The target is integration host factor subunit beta.

Target sequence: MTKSELIERIAERQDQLSAKDIELAVKLVLEYMSQALSTGERIEIRGFGSFSLHFRAPRTGRNPKTGESVTLPGKYVPHFKPGKEMRDRVNESIQSEG

Starting binder: MTLEEVLKRLLKEAKSPAIAVNLAFVVAPIIFLMSGVSEKQMEEFREEFKKLQEKYGKYDEDEMTEEEAEELIKELLKIAENIKNQ

In silico complex, binder last:
């Protein structure tokens, strides 16, 4: 499901707000989340999960011909960790089909 | 970006003052939840938010002024800030 599809689904379920109004709300929530993570903040949503930055440490490799170190710089990667309630709901739903 | 900055953008970019308030009432609880508040803080927020929703229900949305929308959004922001700072 894309962002545009989400906006359309929400718009179809109510008449008070247009798709353009809903797009503005969705855009601002996503921008809020992006900026929070960009400054190193965590996003915690009880009953759903959390978003945080995980640091990938620098790695040192070696040029096999010269023995010189080659440094792969560390970087931060966004990471979503589902909460227990979400994990349980997903497994309950998927396993009931099976 | 802060909750205040989000709400100010809604006032600026929404089609009307009433739409700005409607969107603020959708977005603010979501952002408040994302700030890591406790279950007790969320319950307090919902109680104060319900009172503000009832106040909004007394307005004529077709005739709502930008000033009235700003007042409601300022009250919403105050609720969130007061509870989070506890």
């Amino acid at each position: 499901m894309t962002k545009s599809e989400l906006i359309e689904r929400i718009a179809e379920r109510q008449d008070q707000l247009s798709a353009k109004d809903i797009e503005l709300a969705v855009k601002l929530v996503l921008e809020y989340m992006s900026q929070a993570l960009s400054t190193g903040e965590r996003i915690e949503i009880r009953g759903f999960g959390s978003f945080s930055l995980h640091f990938r440490a620098p790695r040192t490799g070696r040029n096999p011909k010269t023995g010189e170190s080659v440094t792969l710089p560390g970087k931060y990667v966004p990471h979503f960790k589902p909460g227990k309630e979400m994990r349980d709901r997903v497994n309950e739903s998927i396993q009931s089909e099976g | 970006m802060t909750l205040e900055e989000v709400l100010k953008r809604l006032l600026k970019e929404a089609k009307s003052p009433a739409i700005a308030v409607n969107l603020a009432f959708v977005v603010a609880p979501i952002i408040f939840l994302m700030s890591g508040v406790s279950e007790k803080q969320m319950e307090e927020f919902r109680e104060e938010f319900k009172k503000l929703q009832e106040k909004y229900g007394k307005y004529d949305e077709d005739e709502m002024t930008e000033e009235e929308a700003e007042e409601l959004i300022k009250e919403l922001l105050k609720i969130a800030e007061n509870i989070k700072n506890q």

All structures and binding outcomes here are computed predictions, untested by experiment.

The first step changes R to Y at position 9, in the binder's first helix. Carrying it, the binder probably binds more weakly than the starting sequence. R9 lies against target L28 and forms a salt bridge with target E31, despite the positive K27 nearby. Tyrosine cannot supply that charge pairing, a possible cause, though the variant's placement is too uncertain to tell.

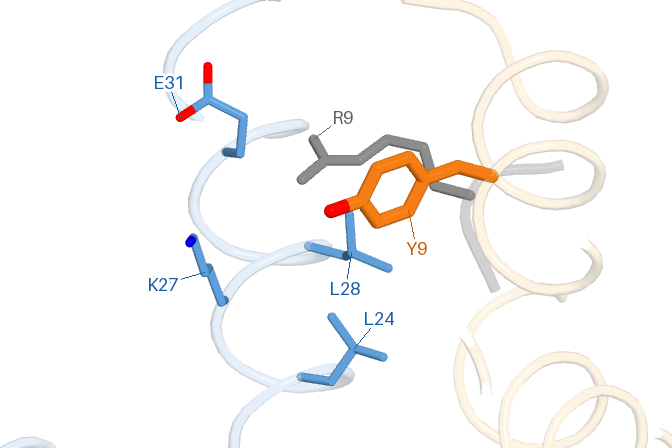
R to Y at position 9, with the old side chain gray, the new one orange, and target L24, K27, L28 and E31 blue. Each close-up shows one of several predicted models, with close polar atoms joined by dashes; a bond that most other predictions lack is treated as absent in the text.

Changing L to D at position 33, in the second helix, leaves a stronger predicted binder. Leucine touches target I45, while aspartate forms a salt bridge with target R46. Binder V37 also gains a backbone hydrogen bond to R46. These gains apparently outweigh binder E39 losing R46 and binder M34 losing its backbone bond to target E44. This variant becomes the parent sequence.

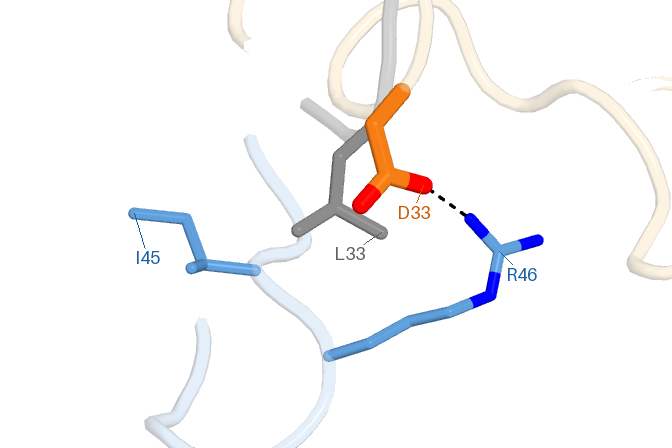
L to D at position 33, beside target I45 and R46.

The variant with M to V at position 1 is predicted to have lower affinity. At the binder's tip, M1 rests on target E31 and Y32 and makes a backbone hydrogen bond to Q35. Short, branched valine may fit poorly here, but no reliable arrangement emerges to confirm it.

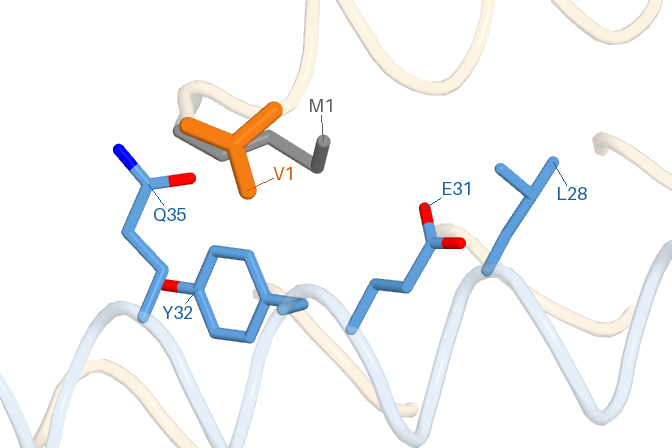
M to V at position 1, near target E31, Y32 and Q35.

Carrying M to Q at position 1 and D to Y at position 33, the binder is probably far weaker than the parent sequence. This step replaces both the methionine on target Y32 and the charge paired with target R46. The variant cannot be placed with confidence, and neither change can be singled out.

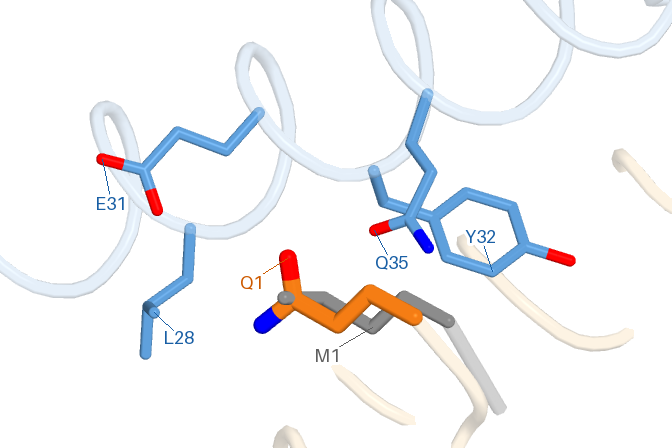
M to Q at position 1, near target E31, Y32 and Q35.

Together, F to L at position 49 and E to K at position 63 leave the binder with higher predicted affinity. Position 49 is in the third helix and 63 in a loop. Neither holds a lasting contact with the target before or after, so the contacts do not explain the gain. Both changes join the parent sequence.

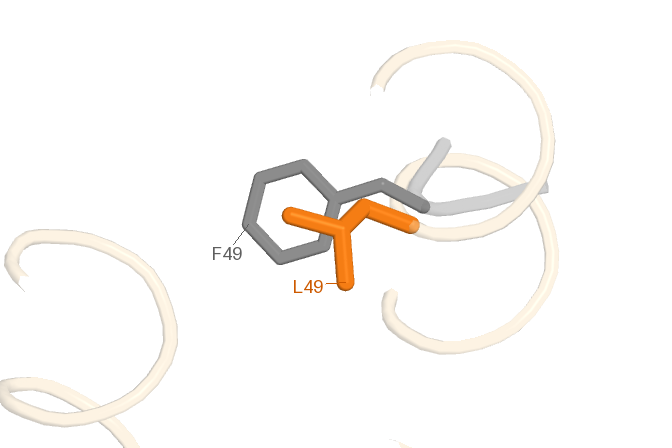
F to L at position 49, with no target residue close enough to show.

The variant combining L to Y at position 10 with L to P at position 23 has much lower computed affinity. Binder L10 sits against target L24 and L28, and binder L23 against target L17, D21 and L24. Proline could disrupt the second helix and tyrosine could crowd the first, but there is no dependable bound structure, and their effects are not separated.

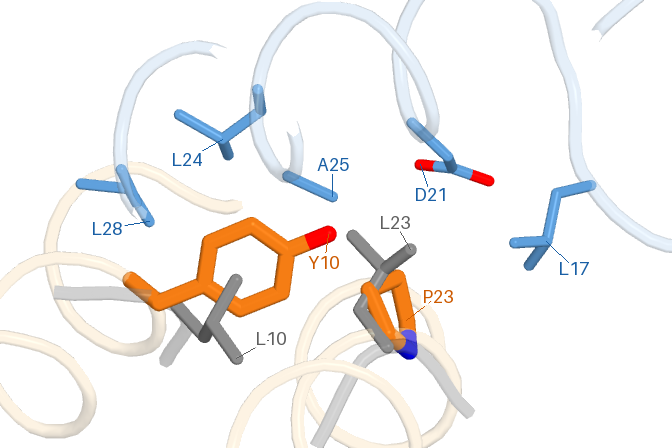
L to Y at position 10 and L to P at position 23, among target L17, D21, L24 and L28.

With N to K at position 22, the binder probably binds far more strongly. In the second helix, N22 only grazes target L17. Lysine lies against that leucine and hydrogen-bonds to target Q16, suggesting that its longer chain offers both a nonpolar surface and the reach this target loop requires. The parent sequence now includes K22.

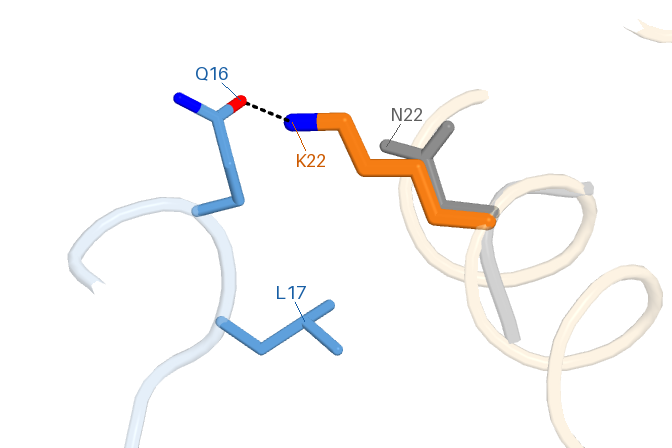
N to K at position 22, beside target Q16 and L17.

Changing L to E at position 23 leaves a far weaker predicted binder. Glutamate still touches target L17 and D21, but gives up L24 and brings a negative charge close to D21, so repulsion is a likely cause. Binder K22 also shifts its hydrogen bond to the backbone of target Q16.

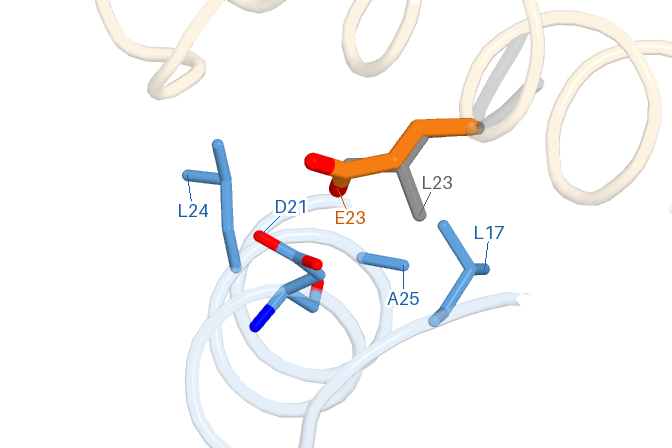
L to E at position 23, facing target L17, D21, L24 and A25.

The variant with L to F at position 10 is predicted to roughly preserve affinity. Phenylalanine keeps leucine's contacts with target L24 and L28 and adds A25. Meanwhile, binder E13 loses its salt bridge to target K27, and binder L23 loses touch with target L24. The gain and losses may cancel, and the parent sequence keeps L10.

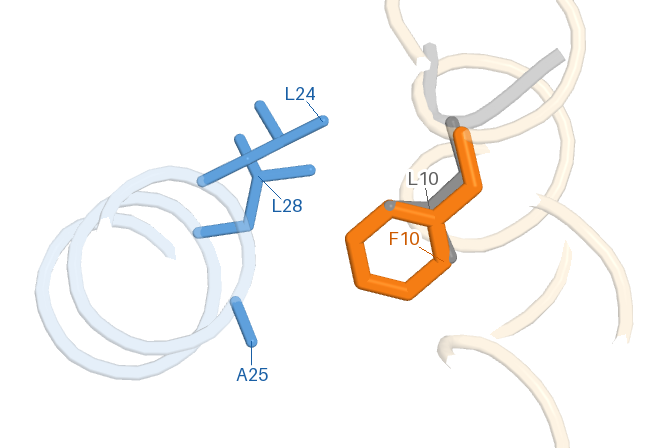
L to F at position 10, against target L24, A25 and L28.

Carrying M to W at position 34, the binder is probably weaker. Its methionine, in the second helix, nestles among target Y32, M33, I43 and I45. Tryptophan touches all of these plus V29, so lost contacts do not explain the result. The rigid ring may simply fit less comfortably than a flexible chain.

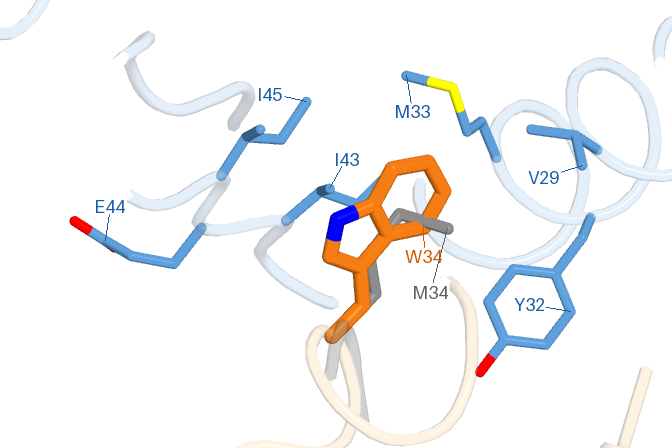
M to W at position 34, among target V29, Y32, M33, I43 and I45.

The next step, A to R at position 14 with E to D at position 61, leaves predicted binding much weaker. Both sit in loops, and position 61 has no stable target contact either way. A14 just brushes target L24, whereas arginine rests on it and pairs with target D21, but also approaches the positive K20. Binder E13, K22 and L23 lose their respective links to target K27, Q16 and L24. Repulsion and rearrangement could be responsible, though neither change is tested alone.

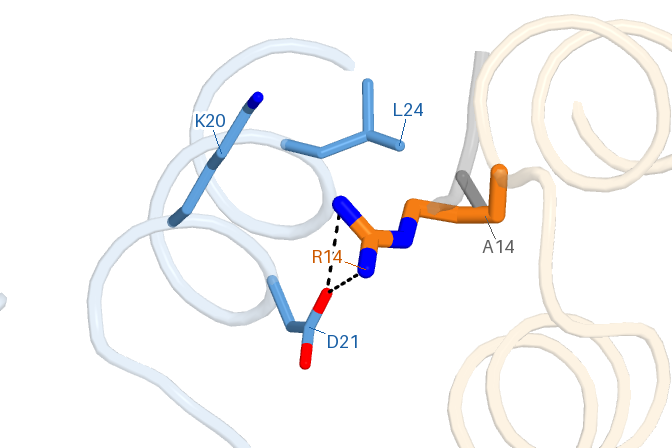
A to R at position 14, near target K20, D21 and L24.

The variant with I to M at position 31 and D to W at position 33 has sharply lower modelled affinity. Either residue at 31, in the second helix, touches target Y32. Tryptophan reaches target I45 and F48 and hydrogen-bonds to the R46 backbone, and binder G36 gains a backbone bond to target E44. That may not repay the loss of aspartate's salt bridge and of binder K22's bond to target Q16, but each change's share is unknown.

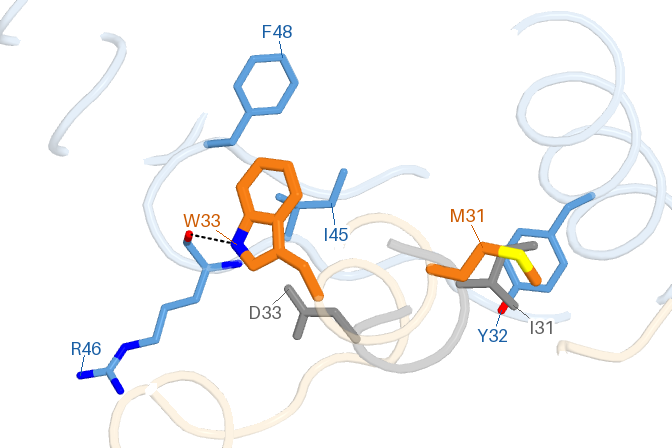
I to M at position 31 and D to W at position 33, with target Y32, I45, R46 and F48.

Carrying D to L at position 33, the binder is probably weaker than the parent sequence. Restoring leucine trades the salt bridge with target R46 for nonpolar contact with I45. This mirrors the earlier step and suggests that the charge pair is worth more here.

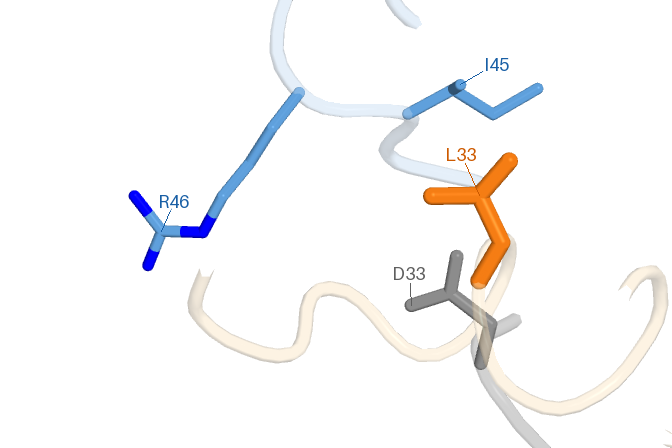
D to L at position 33, beside target I45 and R46.

Changing I to L at position 19, in the second helix, leaves a weaker predicted binder. Isoleucine touches target L17 and D21, while leucine keeps only D21. Binder K22's bond to target Q16 and binder E39's salt bridge to target R46, both present in the parent sequence, also disappear. Since the side chains are the same size, their branching seems to matter.

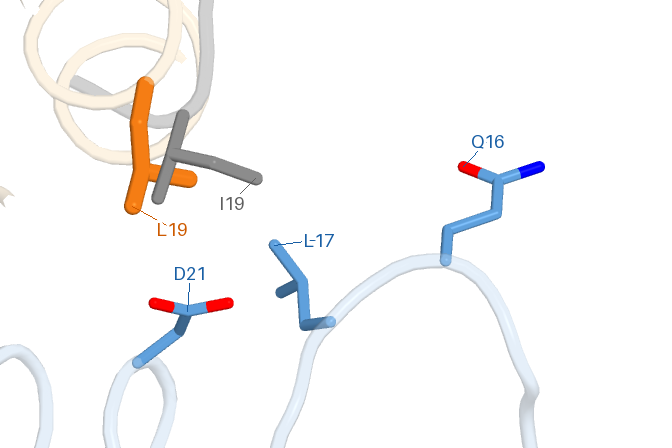
I to L at position 19, near target Q16, L17 and D21.

The variant with M to P at position 1 is expected to have about the same affinity. Proline gives up target E31 and the backbone hydrogen bond to Q35, but still lies against Y32 and Q35 and adds A36. Its ring may compensate in a way valine does not. M1 stays in the parent sequence.

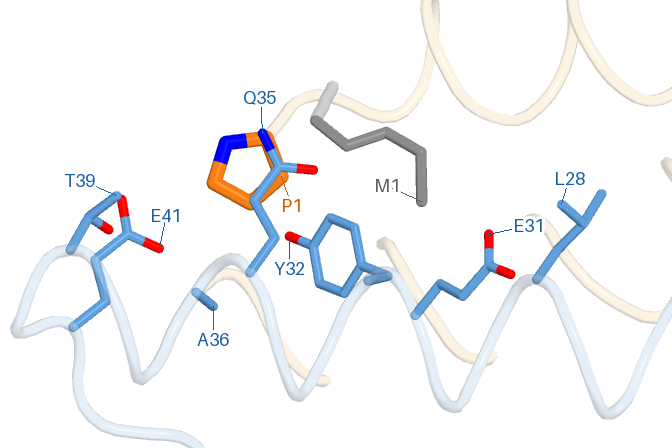
M to P at position 1, near target E31, Y32, Q35 and A36.

With E to D at position 39, the binder probably binds about as well as before. Either acid forms a salt bridge from the third helix to target R46, so the shorter reach appears sufficient. The change is not carried forward.

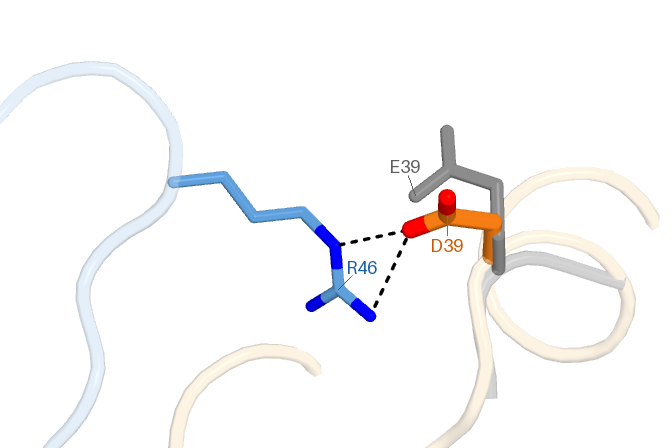
E to D at position 39, beside target R46.

Changing D to Y at position 33 leaves the binder with lower predicted affinity. Tyrosine touches target I45 and hydrogen-bonds to the R46 backbone, but the salt bridge goes. Binder M34 also loses target I45, and binder V37 loses its bond to R46. As with leucine, the missing charge is a plausible cause.

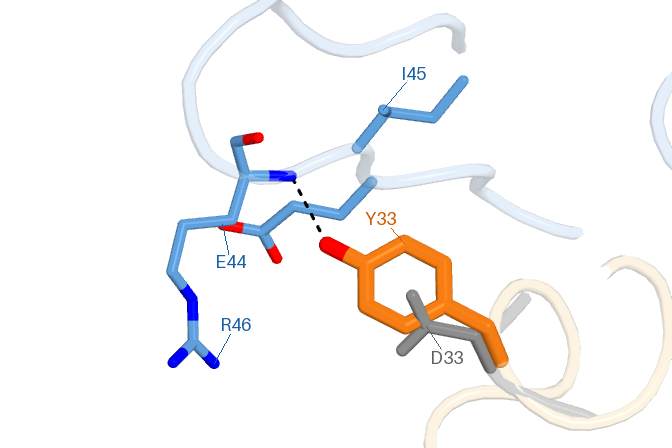
D to Y at position 33, beside target E44, I45 and R46.

The best design overall carries N to K at position 22, L to D at position 33, F to L at position 49 and E to K at position 63. It is predicted to bind far better than the start, with a confidently modelled interface.

Final binder: MTLEEVLKRLLKEAKSPAIAVKLAFVVAPIIFDMSGVSEKQMEEFREELKKLQEKYGKYDEDKMTEEEAEELIKELLKIAENIKNQ

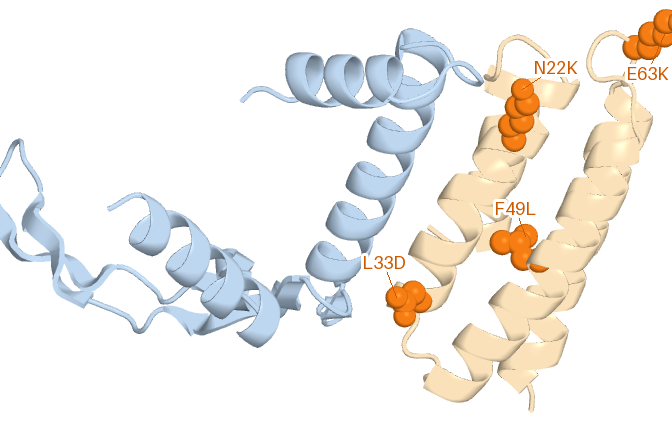
The final complex, with the target pale blue, the binder pale orange and the changed side chains as orange spheres.

The predictions favor a nonpolar binder face, made of V6, L10, L23, V27, I30 and I31, along the target helix bearing L24, L28, V29 and Y32. Binder M34 extends this face to target I43 and I45. At one edge, isoleucine at 19 and lysine at 22 suit the target's Q16 and L17 loop. At the other, aspartate at 33 and either acid at 39 pair with target R46. Binder R9 is worth keeping opposite target E31, while position 10 accepts leucine or phenylalanine and position 1 methionine or proline. Binder L49 and K63 are favored as a pair, for unclear reasons.

The predictions argue against an acid at 23 beside target D21, leucine or tyrosine at 33, and tyrosine at 9. They also disfavor valine at 1, leucine at 19 and tryptophan at 34, where a side chain appears to need a suitable shape as well as a nonpolar surface.